User: The target is a rubrerythrin diiron-binding domain-containing protein from Desulfomonile tiedjei: MFIFGTADDVFAMAVRIEENGHQFYAAAAKKADDPAVKKLLEDLAFMEESHVKAFRDLRGQLPASFPDAVWDPEGLAEGYLQATADTHIFTVEAASSRLKSANEPLEVLNMALQFEKDSVAFFLGMKEILPDVSGRGEIDKLIMAEMDHIRMLSAARNQLIASGTTTAIG

The starting binder is a nanobody: QVQLVESGGGLVQPGGSLRLSCAASRSISDFLRAGWYRQAPGKERESVASHFSSGFTFYADSVKGRFTISRDNAKNTVYLQMNSLKPEDTAVYYCTTLDLETEEESWGQGTQVTVSS

Backbone model:
């Protein structure tokens, strides 16, 4: 489904992932009734917008001589990137469409957790196609930020479960 | 740059209490996350408690029910109330913050907590 012919194509997908994440968090925050959940989603929306800019900046710094083909003799890195992009929660189906059917805070938090996990999986693949250039360290920082988001979302989810606000099964 | 100054550590008997404070050089309402890590001798640093700007919190299983994290926005201070202290709680405790806007992580210098009979 998704095809990555160049490093630029991979960064374009990273930008799209973060744009979709921003749209998801902003829309979910608008819909949220619980003030703590709303604030959490608003903060995450703000941070995803910053990440969009970060990936756009990295994309703009790609050297003109960067190889069109990544050293990937068996296509394993490309196959991983394709698989993680194709199965990413918001790359095929828009977040707004998924949110229309999500009525409970735990449903929204589970979607958020899936987004963060799917995003980390793709960004890890991006590191494997980048040689030891300055952009790799910046991708590490973005991955660590998404891992912090996972910790925050998990803490919120666990606290809501403990308070008995969920009716969801699994 | 945010500067974090911890205080309140010390020597205490098992079953005792301590309150750690972390004073920040700027408004703590700017932090997405403020929390405490600890490192015991010969062990890896571990997360103890976190307070998120949303009001949600995290506690390590080993401290749940005994430790309480809180914020005082007026004093730009994050607190860790430590009750029912055990020898296993002996460690250097570090305050850490994550700035919402810059995403910059900051760490204090640490404060020693020793629980000894």
């Amino acid at each position: 489904m998704f095809i990555f012919g160049t490093a630029d194509d991979v960064f374009a997908m990273a930008v799209r992932i973060e744009e979709n994440g921003h749209q998801f968090y902003a829309a979910a925050a608008k819909k949220a009734d619980d003030p703590a959940v709303k604030k959490l989603l608003e903060d995450l929306a703000f941070m995803e917008e910053s990440h969009v800019k970060a990936f756009r900046d990295l994309r703009g710094q790609l050297p003109a001589s960067f190889p069109d083909a990544v050293w990937d003799p068996e296509g394993l890195a490309e196959g991983y990137l394709q698989a993680t992009a194709d199965t990413h929660i918001f790359t095929v189906e828009a977040a707004s469409s998924r949110l229309k059917s999500a009525n409970e805070p735990l449903e929204v938090l589970n979607m958020a957790l899936q987004f963060e996990k799917d995003s980390v999986a793709f960004f890890l693949g991006m590191k494997e196609i980048l040689p030891d250039v300055s952009g790799r360290g910046e991708i590490d920082k973005l991955i660590m930020a998404e891992m912090d988001h996972i910790r925050m979302l998990s803490a919120a989810r666990n606290q809501l479960i403990a308070s008995g606000t969920t009716t969801a099964i699994g | 740059q945010v500067q974090l100054v911890e205080s309140g550590g010390g020597l205490v008997q098992p079953g005792g209490s301590l309150r750690l404070s972390c004073a920040a050089s700027r408004s703590i309402s700017d932090f997405l996350r403020a929390g405490w890590y600890r490192q015991a001798p010969g062990k890896e640093r571990e997360s103890v408690a976190s307070h998120f700007s949303s009001g949600f919190t995290f506690y390590a299983d080993s401290v749940k029910g005994r430790f309480t994290i809180s914020r005082d926005n007026a004093k730009n201070t994050v607190y860790l109330q430590m009750n029912s202290l055990k020898p296993e709680d002996t460690a250097v405790y570090y305050c850490t913050t994550l700035d919402l806007e810059t995403e910059e992580e900051s760490w204090g210098q640490g404060t020693q907590v020793t629980v000894s009979s």

Where do they meet?

Expert: On a helical target surface that includes nonpolar Leu40, Met47 and Met152 and charged Asp43, Asp148 and Arg151. Numbering is sequential along each chain, with no antibody scheme. All structures and outcomes here are computed and would need testing by experiment.

User: Does histidine in place of Glu103 make the binder a weaker or stronger partner?

Expert: Much weaker, the prediction says. In CDR3, Glu103 rests against target Met47 and hydrogen-bonds to His51. The variant has no reliable pose, so the cause is unclear.

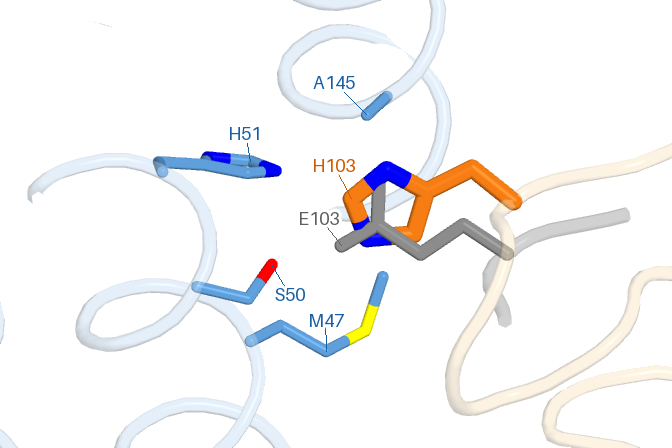
Histidine in place of Glu103 near target Met47 and His51, with the old side chain gray, the new one orange and target residues blue. These views use one predicted model apiece and draw its polar contacts as dashes; only those that persist from model to model count as bonds in the text.

User: Take phenylalanine in place of Leu32, glutamate in place of Ser50 and alanine in place of Ser54. Bad news for binding?

Expert: No, predicted binding rises. In CDR1, Phe32 keeps target Met47 and Met152, trading Asp43 for Leu44, Asp148 and His149. In CDR2, Glu50 forms a salt bridge with target Arg151, which serine only grazes, while Ala54 stays against Lys39 and Leu40. Broader packing and charge pairing may both help, but neither is isolated. This becomes the parent sequence.

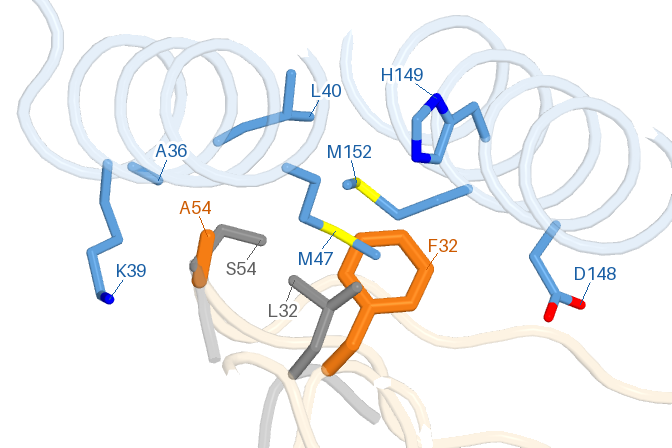
Phenylalanine in place of Leu32 and alanine in place of Ser54, near target Lys39, Leu40, Met47 and Met152.

User: What happens to affinity with serine in place of Phe56?

Expert: Predicted affinity falls sharply. This CDR2 ring covers target Ala36, Leu40, Ala156 and Gln159. The variant cannot be placed reliably, probably because serine is too small and polar for that patch.

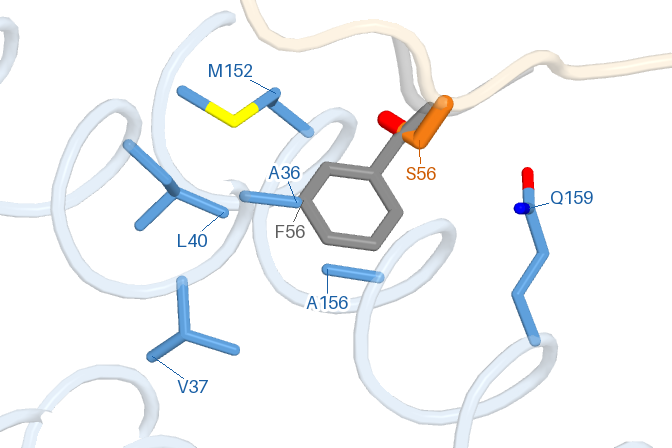
Serine in place of Phe56, overlaid on the parent's pose near target Ala36, Leu40 and Ala156.

User: Predict the consequence of asparagine in place of Ser53.

Expert: Weaker engagement is expected. Both side chains hydrogen-bond from CDR2 to target Asp43, but binder Phe52 loses target Ala155. The larger residue may nudge the loop.

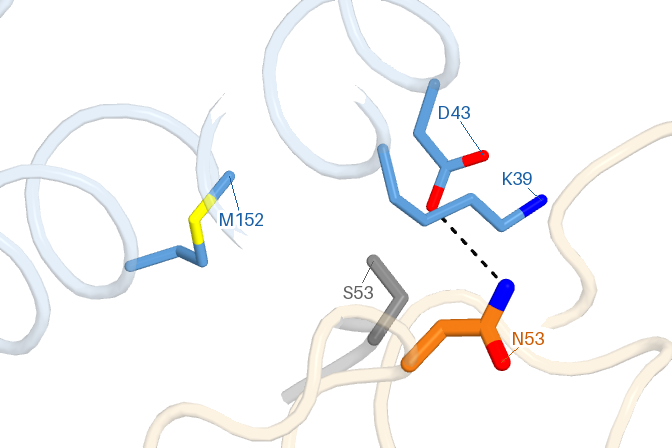
Asparagine in place of Ser53, near target Lys39 and Asp43.

User: Is the variant with glutamine in place of Phe56 weaker or stronger?

Expert: Weaker, as modelled. Glutamine keeps target Leu40, Ala156 and Gln159 and trades Ala36 for Ala155, which binder Phe52 loses. An amide presumably suits this largely nonpolar patch less than a ring does.

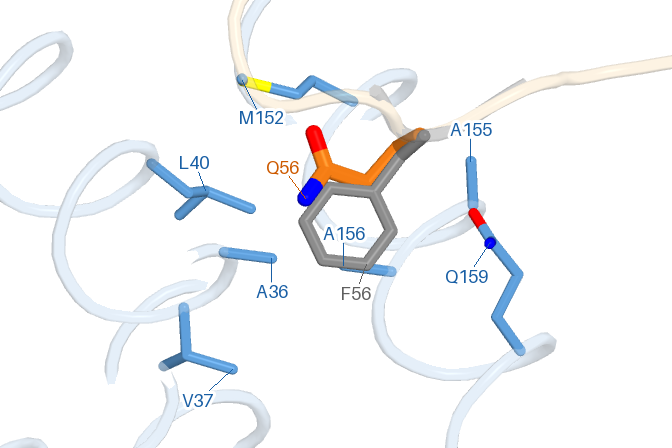
Glutamine in place of Phe56, near target Leu40, Ala155, Ala156 and Gln159.

User: Are leucine in place of Phe32, histidine in place of Ser53 and leucine in place of Ala54 bad news?

Expert: Yes, predicted binding suffers badly. No dependable pose emerges. The step removes a ring and enlarges two small residues facing target Lys39, Leu40 and Asp43, and any of these changes could matter.

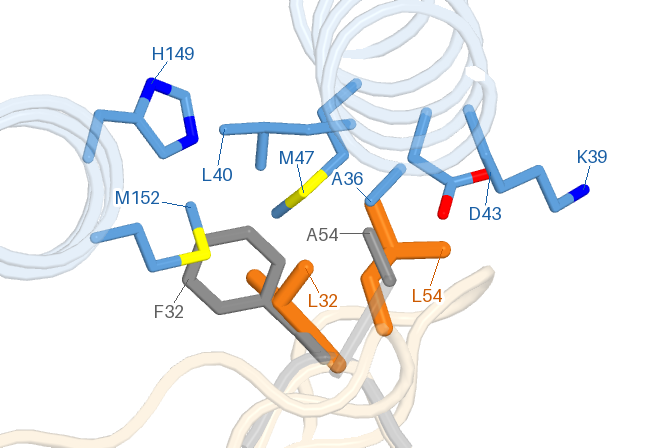
Leucine in place of both Phe32 and Ala54, near target Lys39, Leu40 and Met47.

User: How does affinity respond to tyrosine in place of Ser53, methionine in place of Thr57 and isoleucine in place of Leu100?

Expert: Computed affinity drops steeply. In the parent sequence, Ser53 and Thr57 hydrogen-bond to target Asp43 and Gln159 respectively, and CDR3's Leu100 touches Asp43 and Met47. With no trustworthy pose, I cannot say which contact fails.

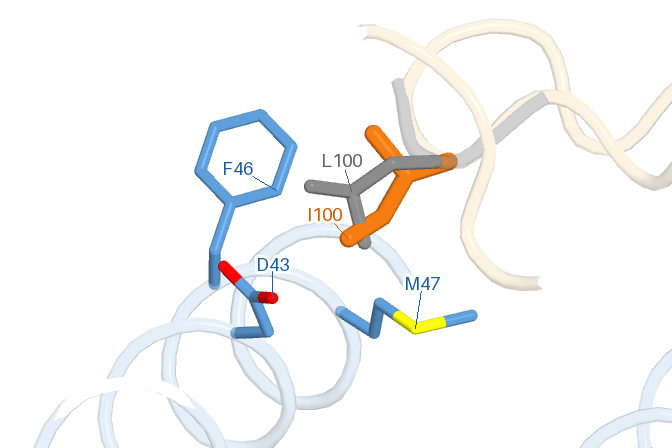
Isoleucine in place of Leu100, overlaid on the parent's pose near target Asp43, Phe46 and Met47.

User: Predict engagement with only leucine in place of Ala54.

Expert: It is expected to be far weaker. Ala54 sits against target Lys39 and Leu40, and the variant finds no convincing pose, suggesting too little room for leucine. This mutation alone could account for the earlier loss in the step containing it.

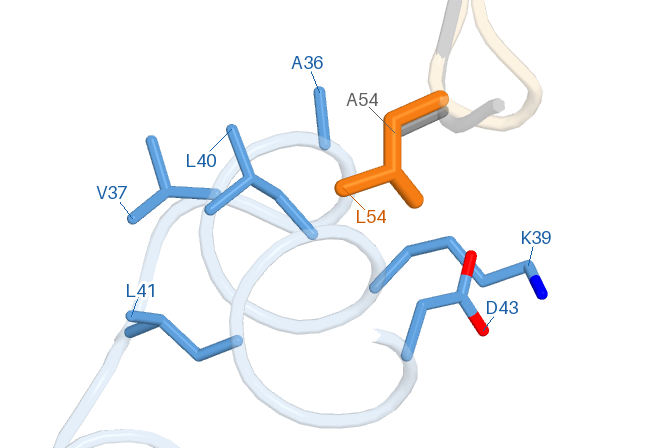
Leucine in place of Ala54, overlaid on the parent's pose near target Lys39 and Leu40.

User: Weaker or stronger with serine in place of Glu50, tyrosine in place of Phe52 and arginine in place of Ser53?

Expert: Far weaker, by prediction. The pose is uncertain, but serine cannot keep the salt bridge to target Arg151. Tyrosine adds a hydroxyl to a ring touching target Arg151, Met152 and Ala155, and arginine adds bulk by Asp43. Their effects are inseparable here.

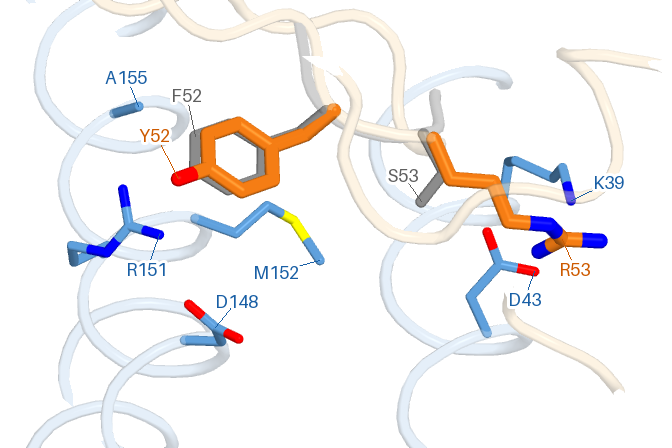
Tyrosine in place of Phe52 and arginine in place of Ser53, overlaid on the parent's pose near target Asp43, Arg151 and Met152.

User: Real talk, is tryptophan in place of Phe52 bad news?

Expert: No, good news: modelled binding rises. This CDR2 ring keeps target Met152 and exchanges Arg151 and Ala155 for Leu40 and Ala156, while neighbouring contacts shift. The larger indole plausibly spans the nonpolar surface better. This is the new parent sequence.

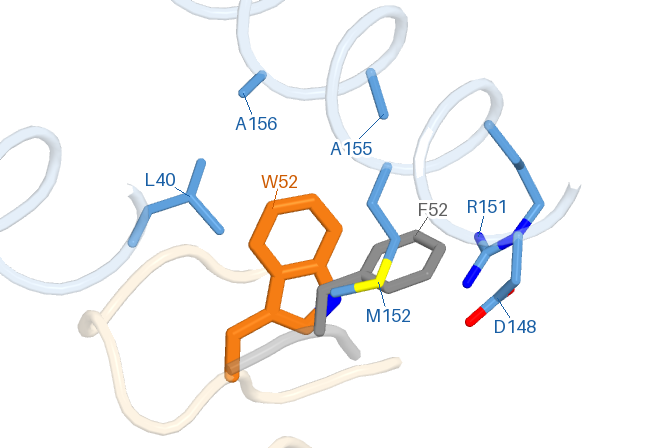
Tryptophan in place of Phe52, near target Leu40, Met152 and Ala156.

User: What happens to affinity with leucine in place of Phe32, tyrosine in place of Arg33 and phenylalanine in place of Leu100?

Expert: Predicted affinity falls a long way. Leu32 gives up target Leu40 and Asp43, Tyr33 loses arginine's salt bridge to Asp148, and Phe100 loses Met47. New contacts from binder Phe56 and Thr57 apparently cannot compensate.

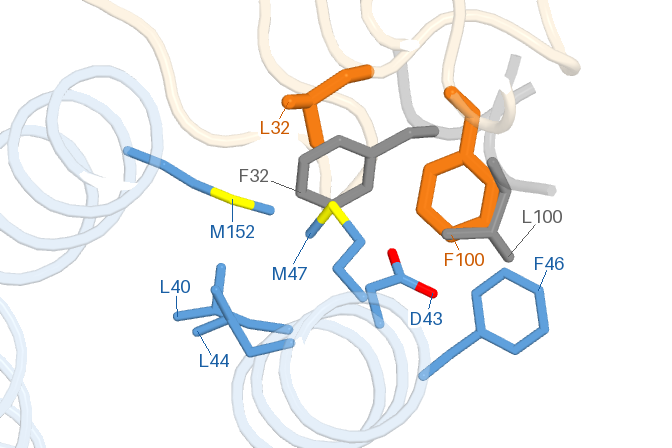
Leucine in place of Phe32 and phenylalanine in place of Leu100, near target Asp43, Phe46 and Met47.

User: Predict the consequence of tryptophan in place of Leu100.

Expert: Much weaker engagement is expected. Leucine lies against target Asp43, Phe46 and Met47, whereas tryptophan reaches only Phe46, perhaps being too bulky to settle in.

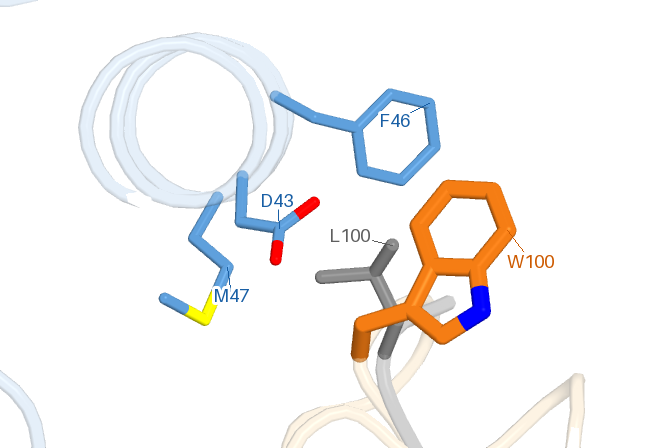
Tryptophan in place of Leu100, near target Asp43, Phe46 and Met47.

User: Do tyrosine in place of Trp52, isoleucine in place of Phe58 and histidine in place of Glu103 make a weaker or stronger partner?

Expert: A much weaker one, as computed. Tyr52 hydrogen-bonds to target Arg151 but loses Leu40 and Ala156. In CDR2, Ile58 trades target Gln159 for Arg151. His103 still bonds to target His51, though that mutation is damaging alone in the first step. No single cause is isolated.

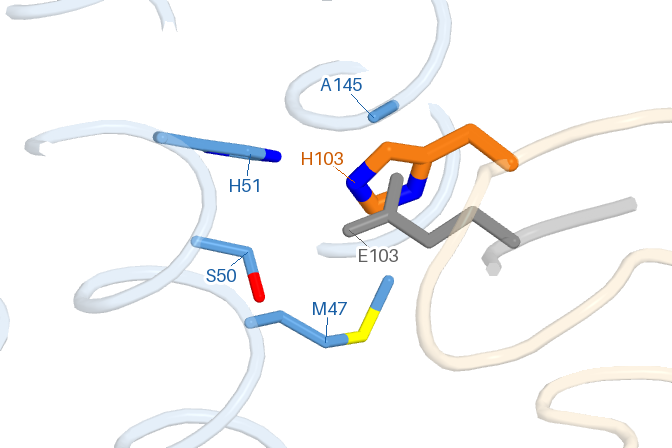
Histidine in place of Glu103, near target Met47, His51 and Ala145.

User: Are leucine in place of Phe56, serine in place of Phe58 and tyrosine in place of Glu101 bad news?

Expert: Yes, predicted binding suffers heavily. Two rings covering the target around Ala155, Ala156 and Gln159 disappear, and CDR3's Glu101, which touches target Phe46, is replaced. Lost packing is plausible, but no firm pose supports it.

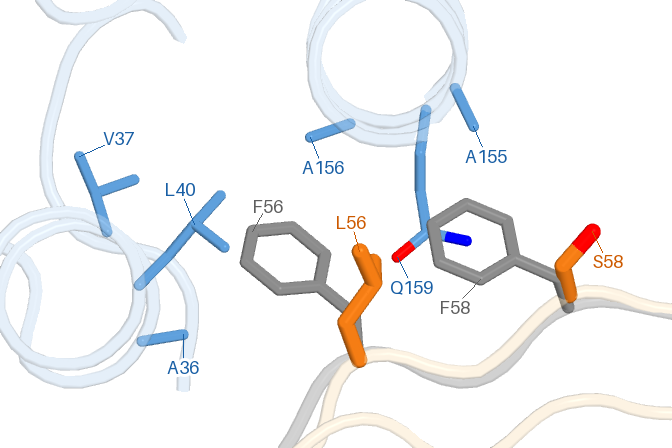
Leucine in place of Phe56 and serine in place of Phe58, overlaid on the parent's pose near target Leu40, Ala155 and Gln159.

User: Where does affinity go with isoleucine in place of both Thr57 and Phe58, plus glutamine in place of Glu103?

Expert: Predicted affinity holds about steady. Ile57 keeps the hydrogen bond to target Gln159, since it uses the binder's backbone. Ile58 keeps target Gln159 but loses Ala155. Gln103 still bonds to target His51, adding bonds to target Ser50 and the Met47 backbone. These mutations are not carried forward.

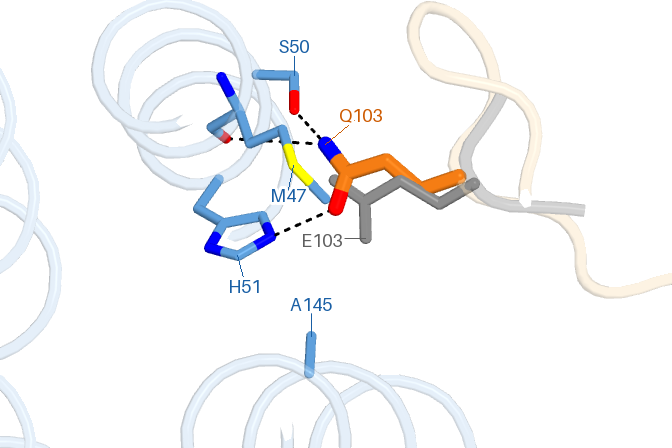
Glutamine in place of Glu103, near target Met47, Ser50 and His51.

User: Predict engagement with methionine in place of Phe32.

Expert: Essentially no change is expected. Methionine loses target Leu40 but keeps Asp43, Met47 and Met152, so a flexible nonpolar chain seems sufficient. The parent sequence retains Phe32.

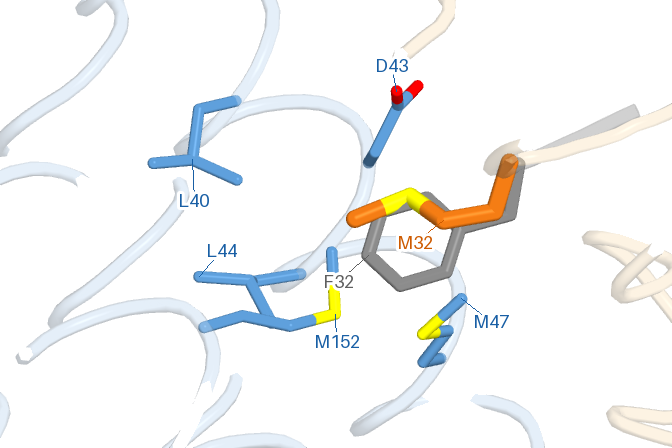
Methionine in place of Phe32, near target Asp43, Met47 and Met152.

User: Weaker or stronger with tyrosine in place of Phe32, methionine in place of Phe56 and asparagine in place of Phe58?

Expert: Far weaker, by prediction. All three original rings touch nonpolar target residues, including Leu40, Met152 and Ala155. Added polarity or lost ring surface may be responsible, but the pose is unresolved.

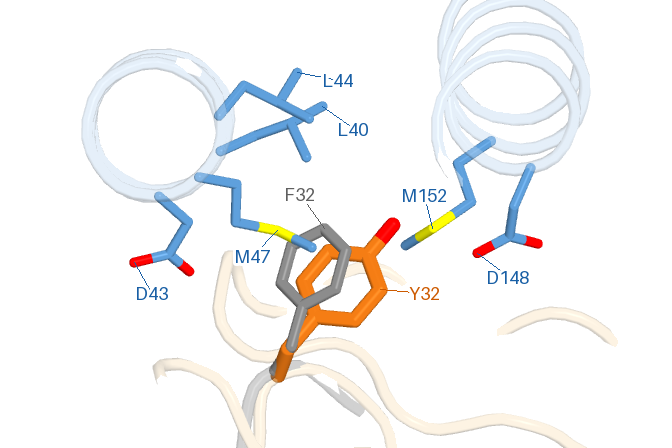
Tyrosine in place of Phe32, overlaid on the parent's pose near target Leu40, Met47 and Met152.

User: Are histidine in place of Arg33, aspartate in place of Ala54 and leucine in place of Phe58 bad news?

Expert: Yes, modelled binding suffers greatly. With no credible pose, I can only infer that His33 forfeits the salt bridge to target Asp148, or that Asp54 forces charge against target Leu40.

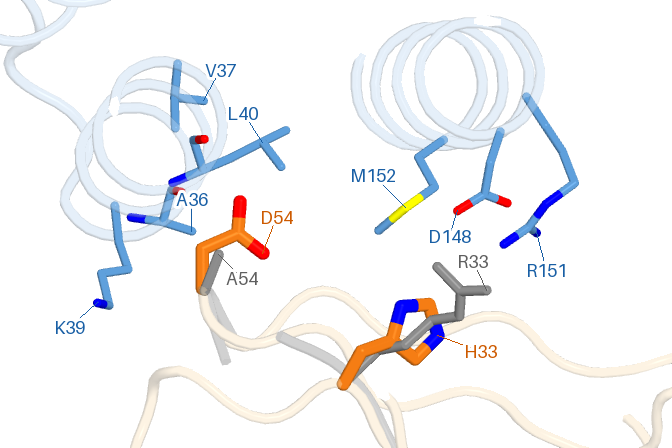
Aspartate in place of Ala54 and histidine in place of Arg33, overlaid on the parent's pose near target Lys39, Leu40 and Asp148.

User: Which design comes out best?

Expert: The one carrying Phe32, Glu50, Trp52 and Ala54, predicted to bind far better than the start: QVQLVESGGGLVQPGGSLRLSCAASRSISDFFRAGWYRQAPGKERESVAEHWSAGFTFYADSVKGRFTISRDNAKNTVYLQMNSLKPEDTAVYYCTTLDLETEEESWGQGTQVTVSS

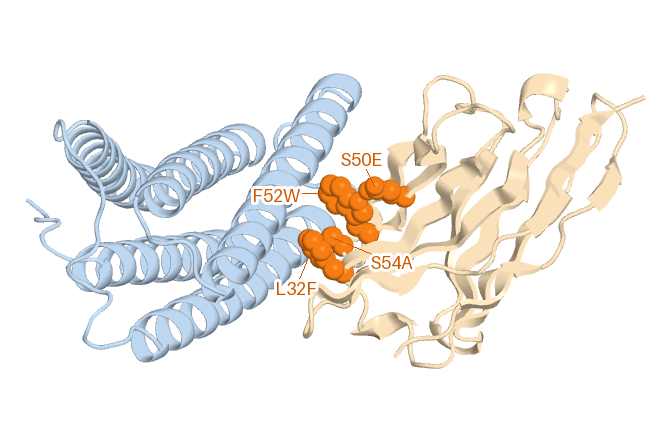
The final complex, with the target pale blue, the binder pale orange and side chains that differ from the start as orange spheres.

User: What does this target want from a binder?

Expert: The predictions favor broad nonpolar cover of target Leu40, Met47, Met152 and Ala156, supplied by binder Trp52, Phe56, Leu100 and phenylalanine or methionine at 32. Around that core, binder Arg33 and Glu50 pair with target Asp148 and Arg151, though neither is tested alone. Glutamate, or apparently glutamine, at 103 suits target His51, and the backbone at 57 holds target Gln159.

They also favor keeping binder Ser53 and Ala54 small, and avoiding polar side chains at 56, tryptophan at 100 and histidine at 103.